Designing a minibinder for a PepSY domain-containing protein

The target is a PepSY domain-containing protein from Chloroflexota.

Target sequence: MAVRPALTIDRAQRQVQTYVNQYGNRHLVIDEIVQFQRNFYAIVKDTSTGHGAFEVLVNKTSGLVFPEYGPAMMWNTEYGMMRGRTTGGMMGHQTAGGSMTISTANAAREARQWLLKHQAGTIAETPDRFPGYYTIHFRRNGVIAGMLSINEYTGQIWYHNWHGKFISIKKVNG

Starting binder sequence: MKLLYSKRVGGFRVELIEREDENGEERLVVRITELDTKDPIEIQMDEDMSLSDAKRLYKAIIDWVKRLQ

A model of the two together, with the target as the first chain:
């Protein structure tokens, strides 16, 4: 039985940078890294749009980088596991033809309503927009308490139950 | 708890399970265990998601793990 020490947040950042470099795109920059009990989480932003590109996780001991589970894998229309311009039907969205989308303001409102019901006493941050969905971090007593995602087309909410408790955060100005 | 699917791929075990949450409601969960660390991650599907949705996530994770080979 092998037990490995957990990575530091700086080592996790290096793992994310190696992963991002594989895209060969100068506009993709790490925005933040959050250390949770179970894994590290990172937001990668696209500086050409000013919005998020994708979310990733780093395994806290092996350093392996995965797409953020759930919404990042299934809802991200550009970087997700179900991505492609012709694959919209299985992701529950339309990518062309004038479909209505949920605005950032409405996503924030929906998140606050969900939090009142399921996470009383928390305050939502401004939504981070990704291709096809939003992720909203929320805090309790000023400390990150979790996050949820909202599908931009359907309004479906997916709470992230796989991170565990917040430990620390590193903002990587981008 | 009901085990619906299980596969061992490249040092991981990926499972789709069905179990009750704290409110007694049946929930679908995709569980990923890296065998070296023994620290499983459990992704609980939203209540509105179908078995088909859960199976697609299960397959997506397996496909990702295969590419790590």
């Amino acid at each position: 039985m092998a037990v490995r020490p957990a990575l530091t947040i700086d080592r996790a950042q290096r793992q994310v940078q190696t992963y991002v470099n594989q895209y060969g795109n100068r506009h993709l920059v790490i925005d933040e890294i959050v250390q949770f009990q179970r894994n590290f989480y990172a937001i990668v932003k696209d500086t050409s749009t000013g919005h998020g590109a994708f979310e990733v996780l780093v395994n806290k001991t092996s350093g392996l980088v995965f797409p953020e589970y759930g919404p990042a894998m299934m809802w991200n229309t550009e970087y997700g596991m179900m991505r492609g311009r012709t694959t919209g039907g299985m992701m529950g969205h339309q990518t062309a033809g004038g479909s209505m989308t949920i605005s950032t303001a409405n996503a924030a409102r929906e998140a606050r309503q969900w939090l009142l019901k399921h996470q009383a006493g928390t305050i939502a941050e401004t939504p981070d927009r990704f291709p096809g969905y939003y992720t909203i971090h929320f805090r309790r007593n000023g400390v990150i308490a979790g996050m949820l995602s909202i599908n931009e087309y359907t309004g479906q909410i997916w709470y992230h139950n796989w991170h565990g408790k917040f430990i620390s955060i590193k903002k990587v100005n981008g | 708890m009901k085990l619906l699917y299980s596969k061992r791929v490249g040092g991981f075990r990926v499972e789709l399970i069905e179990r009750e949450d704290e409110n007694g409601e049946e929930r679908l969960v995709v569980r990923i265990t890296e065998l070296d660390t023994k620290d499983p991650i459990e992704i609980q599907m939203d209540e509105d998601m179908s078995l088909s949705d859960a199976k697609r996530l299960y397959k997506a994770i397996i496909d990702w793990v295969k590419r790590l080979q």

All structures and outcomes here are computed predictions, not experimental measurements.

1. The first design swaps E to W at position 34, in the binder's third strand. Benchmarked against the parent sequence (the best so far, here the start), it ranks lower for predicted binding. E34 hydrogen-bonds to target N59, whereas tryptophan only rests against N59 and F66, and binder M49 loses target W75. The added bulk apparently does not repay these losses, and E34 stays.

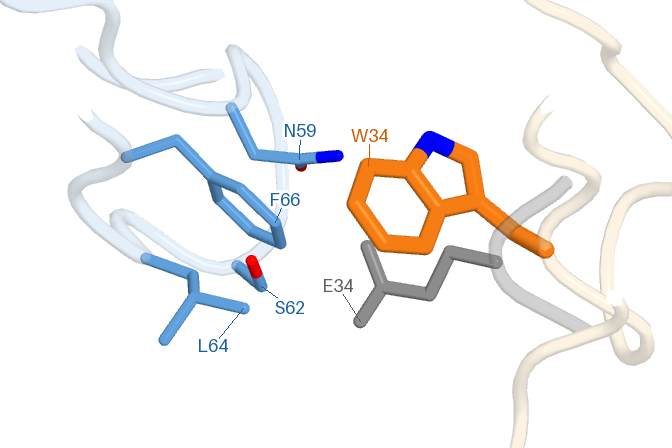
E to W at position 34 near target N59, L64 and F66, with the old side chain gray, the new one orange and target residues blue. Here and below, any dashes link polar atoms that lie close in one sampled model; the description keeps to bonds found in a majority of the models.

2. Swapping F to I at position 12, in the second strand, renders the binder less potent in the prediction. Phenylalanine lies against target L64 and F66, but isoleucine reaches only F66. The shorter, branched side chain probably covers this hydrophobic patch less well, so F12 is kept.

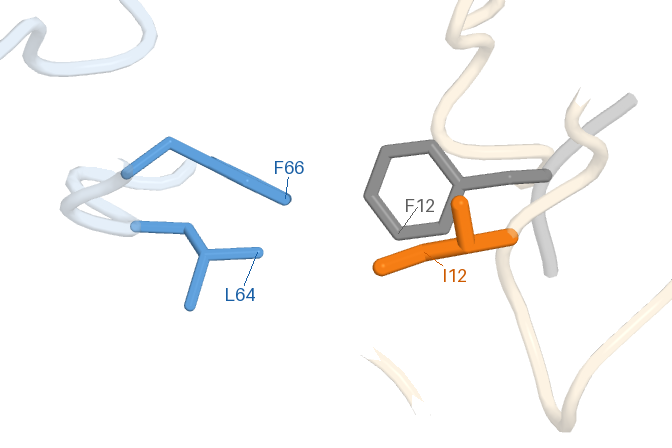
F to I at position 12, with target L64 and F66.

3. Four swaps come together: D to E at position 36, E to D at 42, A to F at 60 and W to E at 64. They likely make a tighter binder, by prediction, and become the parent sequence. Loop residue E36 gains a salt bridge to target R4, and D42, in the fourth strand, gains a backbone hydrogen bond to target N161. In the helix, F60 adds target M73 to alanine's contact with M81. E64 keeps target F66 and P67 but gives up Y19 and M81, while binder F12 loses F66. This design alone cannot assign the credit.

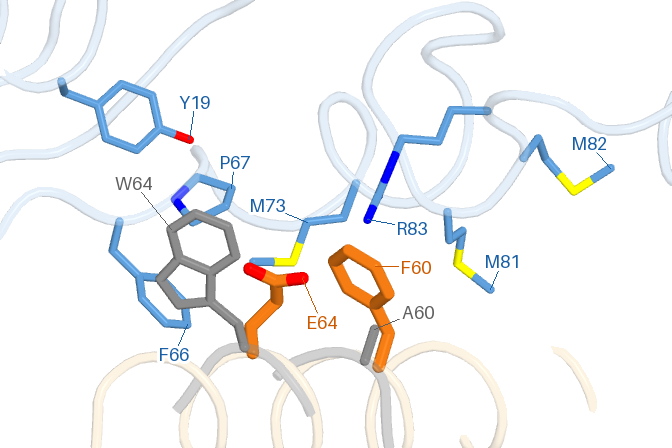
W to E at position 64 and A to F at 60, with target F66, P67, M73 and M81.

4. My read on F back to A at position 60 is probably no real difference in predicted affinity. Alanine keeps target M81 and loses M73. The ring therefore seems dispensable, which suggests that the previous gain came from among the other three swaps. The parent sequence retains F60.

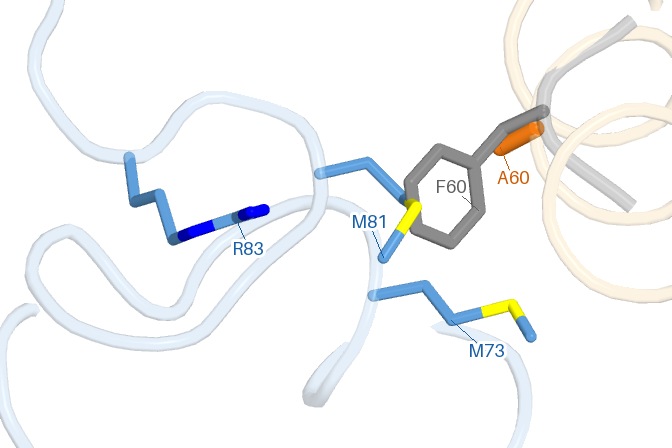
F to A at position 60, with target M73, M81 and R83.

5. The next set is E to Q at position 34, D to E at 39, D to N at 42 and L to K at 68. It underperforms the parent sequence by a wide predicted margin and is dropped. Q34 still hydrogen-bonds to target N59, but loop residue 39 moves its salt bridge from target R38 to K60, and N42 loses the backbone bond to N161. Near the helix end, K68 keeps target L64 but loses F66. A charge on that hydrophobic patch could be costly, though no swap is tested alone.

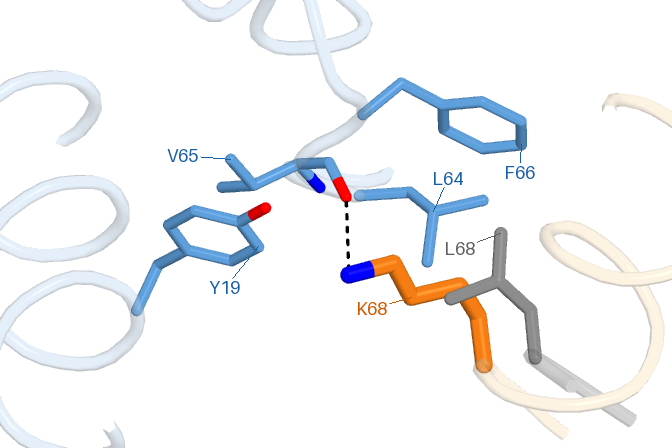
L to K at position 68, with target L64, V65 and F66.

6. With D to P at position 46, in the loop after the fourth strand, the binder is expected to gain affinity. Aspartate only grazes target Q156, I157 and W158. Proline settles against Q156 and W158, and binder D48 gains a hydrogen bond to Q156, although binder L68 loses target L64. The proline ring plausibly stiffens the loop while offering W158 a nonpolar surface. This becomes the parent sequence.

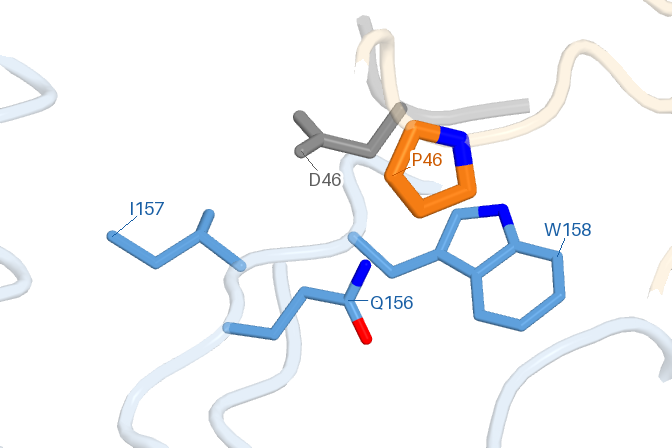
D to P at position 46, with target Q156, I157 and W158.

7. Benchmarked against the parent sequence, M to Q at position 45, in the same loop, ranks far lower for predicted binding. Both side chains touch target W158, and binder E64 even gains a salt bridge to target R83, so the contacts alone do not explain the loss. A polar amide may be a poor substitute for methionine beside the tryptophan ring. M45 stays.

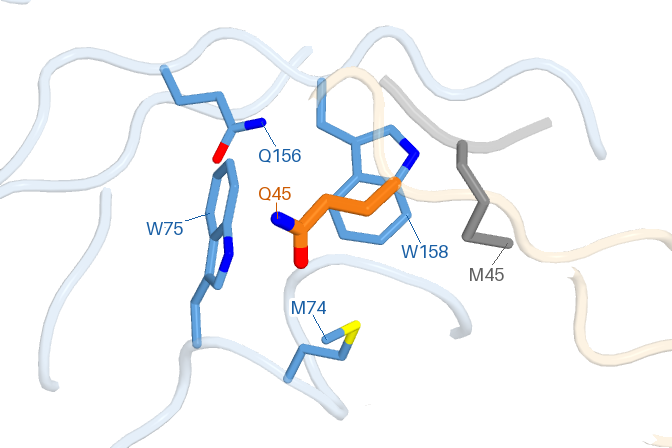
M to Q at position 45, with target M74, W75 and W158.

8. Swapping F to A at position 60, now alongside P46, renders the binder neither more nor less potent in the model. Alanine loses target M73 and only brushes M81. Elsewhere, binder L57 gains target G70, and binder E34 loses its bond to N59. Again the ring appears to add little, and the parent sequence is unchanged.

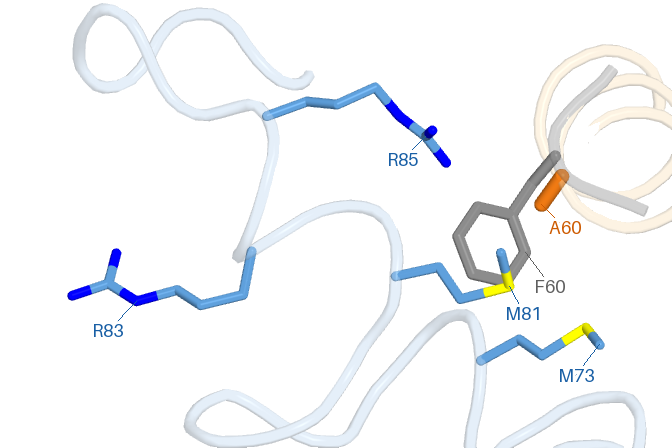
F to A at position 60, with target M73, M81, R83 and R85.

9. Swapping L to A at position 57, in the helix, likely makes a much looser binder, by prediction. Leucine spans target M73, M74 and W158, while alanine reaches only M74. Binder D53 also loses target M74, and binder E34 loses N59. Leucine probably fills a hydrophobic hollow that a methyl group cannot, and it is kept.

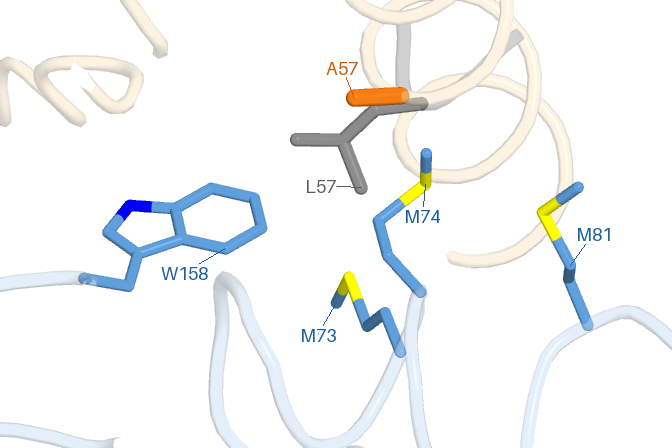
L to A at position 57, with target M73, M74 and W158.

10. Consider Q to T at position 44, L to I at 57, F to N at 60 and R to W at 67. My read is probably a large loss in predicted affinity, so the parent sequence stands. Strand residue T44 keeps the backbone bonds to target W158 and N161 and adds a bond to N161. However, I57 and N60 both lose target M73, and position 67 has no lasting contact before or after. The binder also shifts on the target, losing the salt bridge to R4. Uncovering M73 may contribute, but the causes cannot be separated.

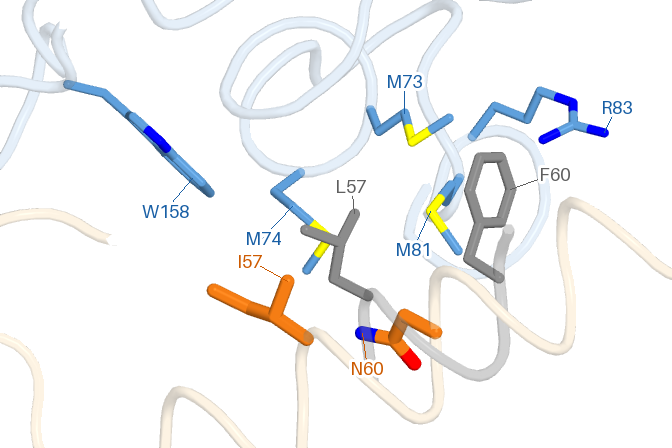
L to I at position 57 and F to N at 60, with target M73, M74, M81 and W158.

11. This design combines I to K at position 41, M to Q at 49, F to V at 60 and R to H at 67. It falls far short of the parent sequence in predicted binding and is set aside. In the fourth strand, I41 lies against target W162, whereas lysine leaves it and brings a positive charge close to target R38. Loop residue Q49 trades target M74 and W158 for a hydrogen bond to Q156, V60 keeps only M73, and H67 makes no stable contact. Repulsion at position 41 is a plausible cause, though it is not isolated.

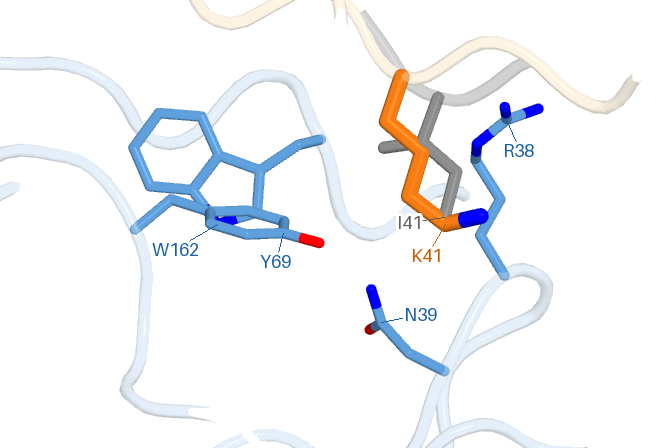
I to K at position 41, with target R38, Y69 and W162.

12. With I to V at position 43, L to K at 57, F to L at 60 and L to P at 68, the binder is expected to lose much affinity. Strand residue V43 preserves contact with target Y69 and W162. K57 loses target M73 and puts a charge beside M74 and W158, while L60 trades M73 for M82. P68 leaves target F66 and may distort the helix end. The lysine and proline are the chemical suspects, but neither is tested alone, and nothing carries forward.

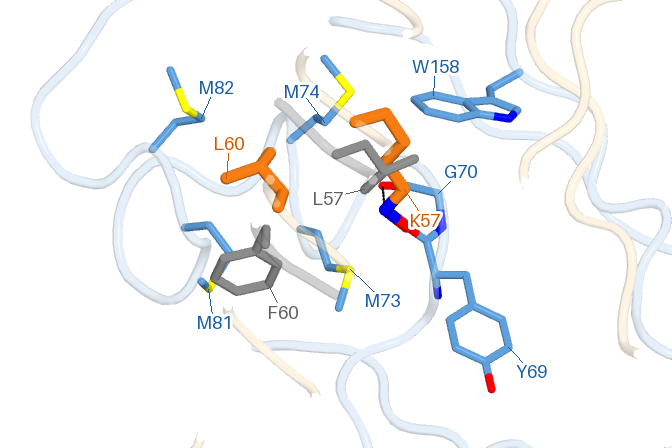
L to K at position 57 and F to L at 60, with target M73, M74, M82 and W158.

13. Benchmarked against the parent sequence, E to H at position 36 ranks about equally for predicted binding. The salt bridge to target R4 disappears, and histidine merely skims target M1. That loop salt bridge seems to be worth little, perhaps because water competes for the charges. E36 remains.

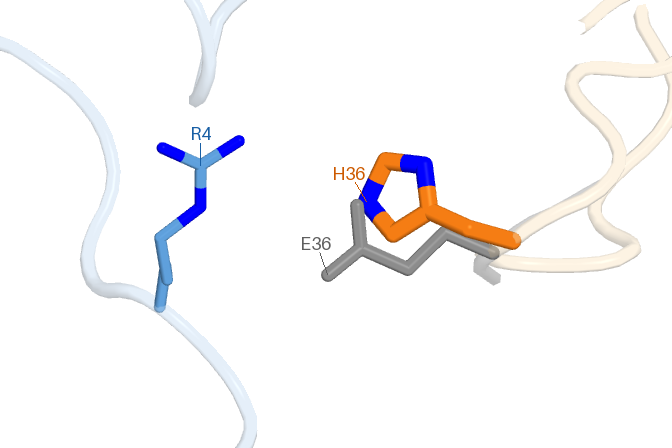
E to H at position 36, with target R4.

14. Swapping M to S at position 49 renders the binder more potent in the prediction, making this the parent sequence. Methionine touches target M74 and W158, whereas serine hardly reaches even Q156. Binder L68 regains target L64, and binder E36 loses R4. These contacts do not readily explain the gain. A small polar residue may simply let the loop sit more comfortably.

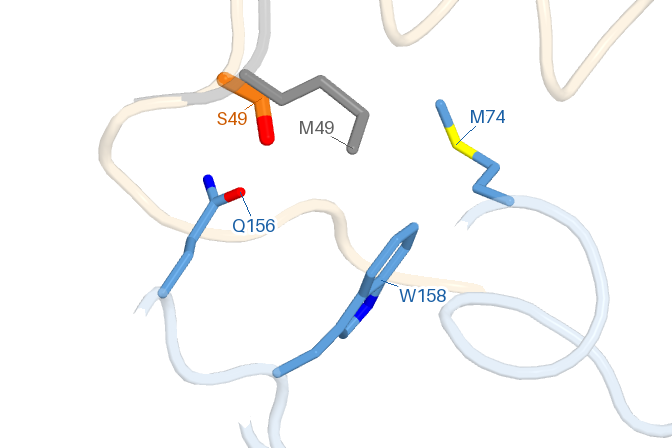
M to S at position 49, with target M74, Q156 and W158.

15. Swapping F to I at position 60 likely leaves the modelled binding neither tighter nor looser. Isoleucine keeps target M73 and M81 and adds M82, while binder E64 gains M81. As with alanine, the contacts change without a clear effect, suggesting a tolerant position. F60 is retained.

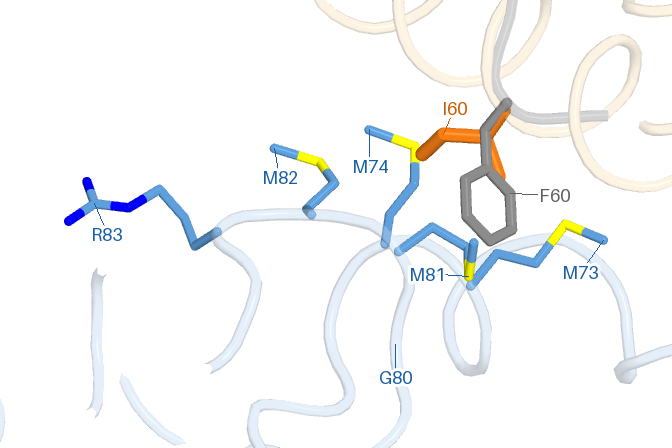
F to I at position 60, with target M73, M81 and M82.

16. Take D to S at position 42, L to A at 57, I to L at 61 and V to I at 65. My read is probably a loss in predicted affinity, and the set is not kept. S42 preserves the backbone bond to target N161, but A57 again loses M73 and W158. Along the helix, L61 adds target F66 and Y69 to its M73 contact, and I65 stays against F66. The loss is milder than with A57 alone, so the other swaps may partly compensate, although the parent sequence has changed too.

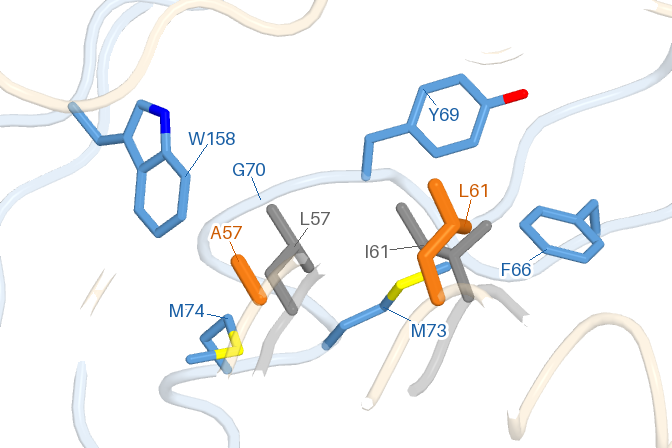
I to L at position 61 and L to A at 57, with target F66, Y69, M73 and W158.

17. Swapping P to N at position 46 underperforms the parent sequence in predicted binding. Asparagine keeps target W158 but loses Q156, and binder D48 loses its hydrogen bond to Q156. Like the original aspartate, it probably holds the loop in place less well than proline, so P46 stays.

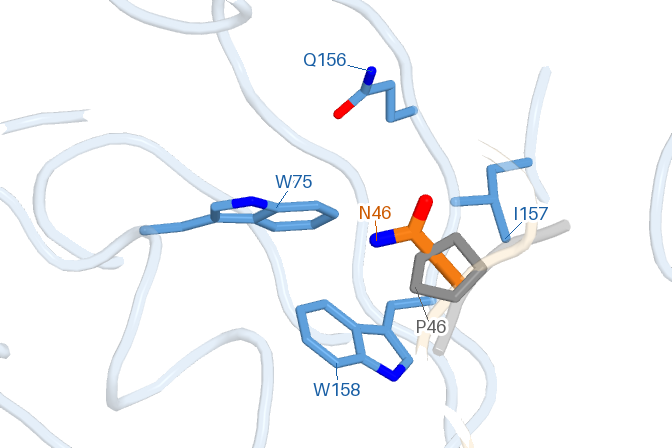
P to N at position 46, with target Q156, I157 and W158.

The best overall is design 14, which is predicted to bind far better than the start, with a confidently modelled interface. It carries E36, D42, P46, S49, F60 and E64.

Final binder sequence: MKLLYSKRVGGFRVELIEREDENGEERLVVRITELETKDPIDIQMPEDSSLSDAKRLYKFIIDEVKRLQ

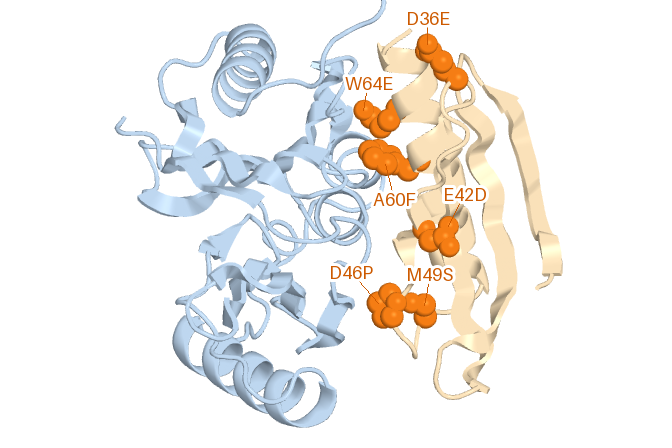
The final complex, with the target pale blue, the binder pale orange and side chains that differ from the start as orange spheres.

The predictions favor a binder that covers target M73, M74 and W158 with nonpolar side chains. The clearest support is for leucine at binder position 57, methionine at 45 and proline at 46, while position 49 does better with serine than methionine. At target L64 and F66, phenylalanine at binder position 12 is preferred to isoleucine, although its contact there fades in later designs. Binder E64, V65 and L68 cover this patch in the final model.

The binder's fourth strand and adjoining loop supply the rest. Positions 40, 42 and 44 make backbone hydrogen bonds to target R38, N161 and W158, binder D39 pairs with target R38, and binder I41 and I43 lie against target W162. These positions are never changed alone, so their side-chain preferences are less certain. Position 60 accepts alanine, isoleucine or phenylalanine, and position 36 accepts glutamate or histidine.

The predictions argue against alanine at 57, glutamine at 45, aspartate or asparagine at 46 and tryptophan at 34. More tentatively, because the evidence comes from combined swaps, they disfavor lysine at 41, 57 or 68 and proline at 68.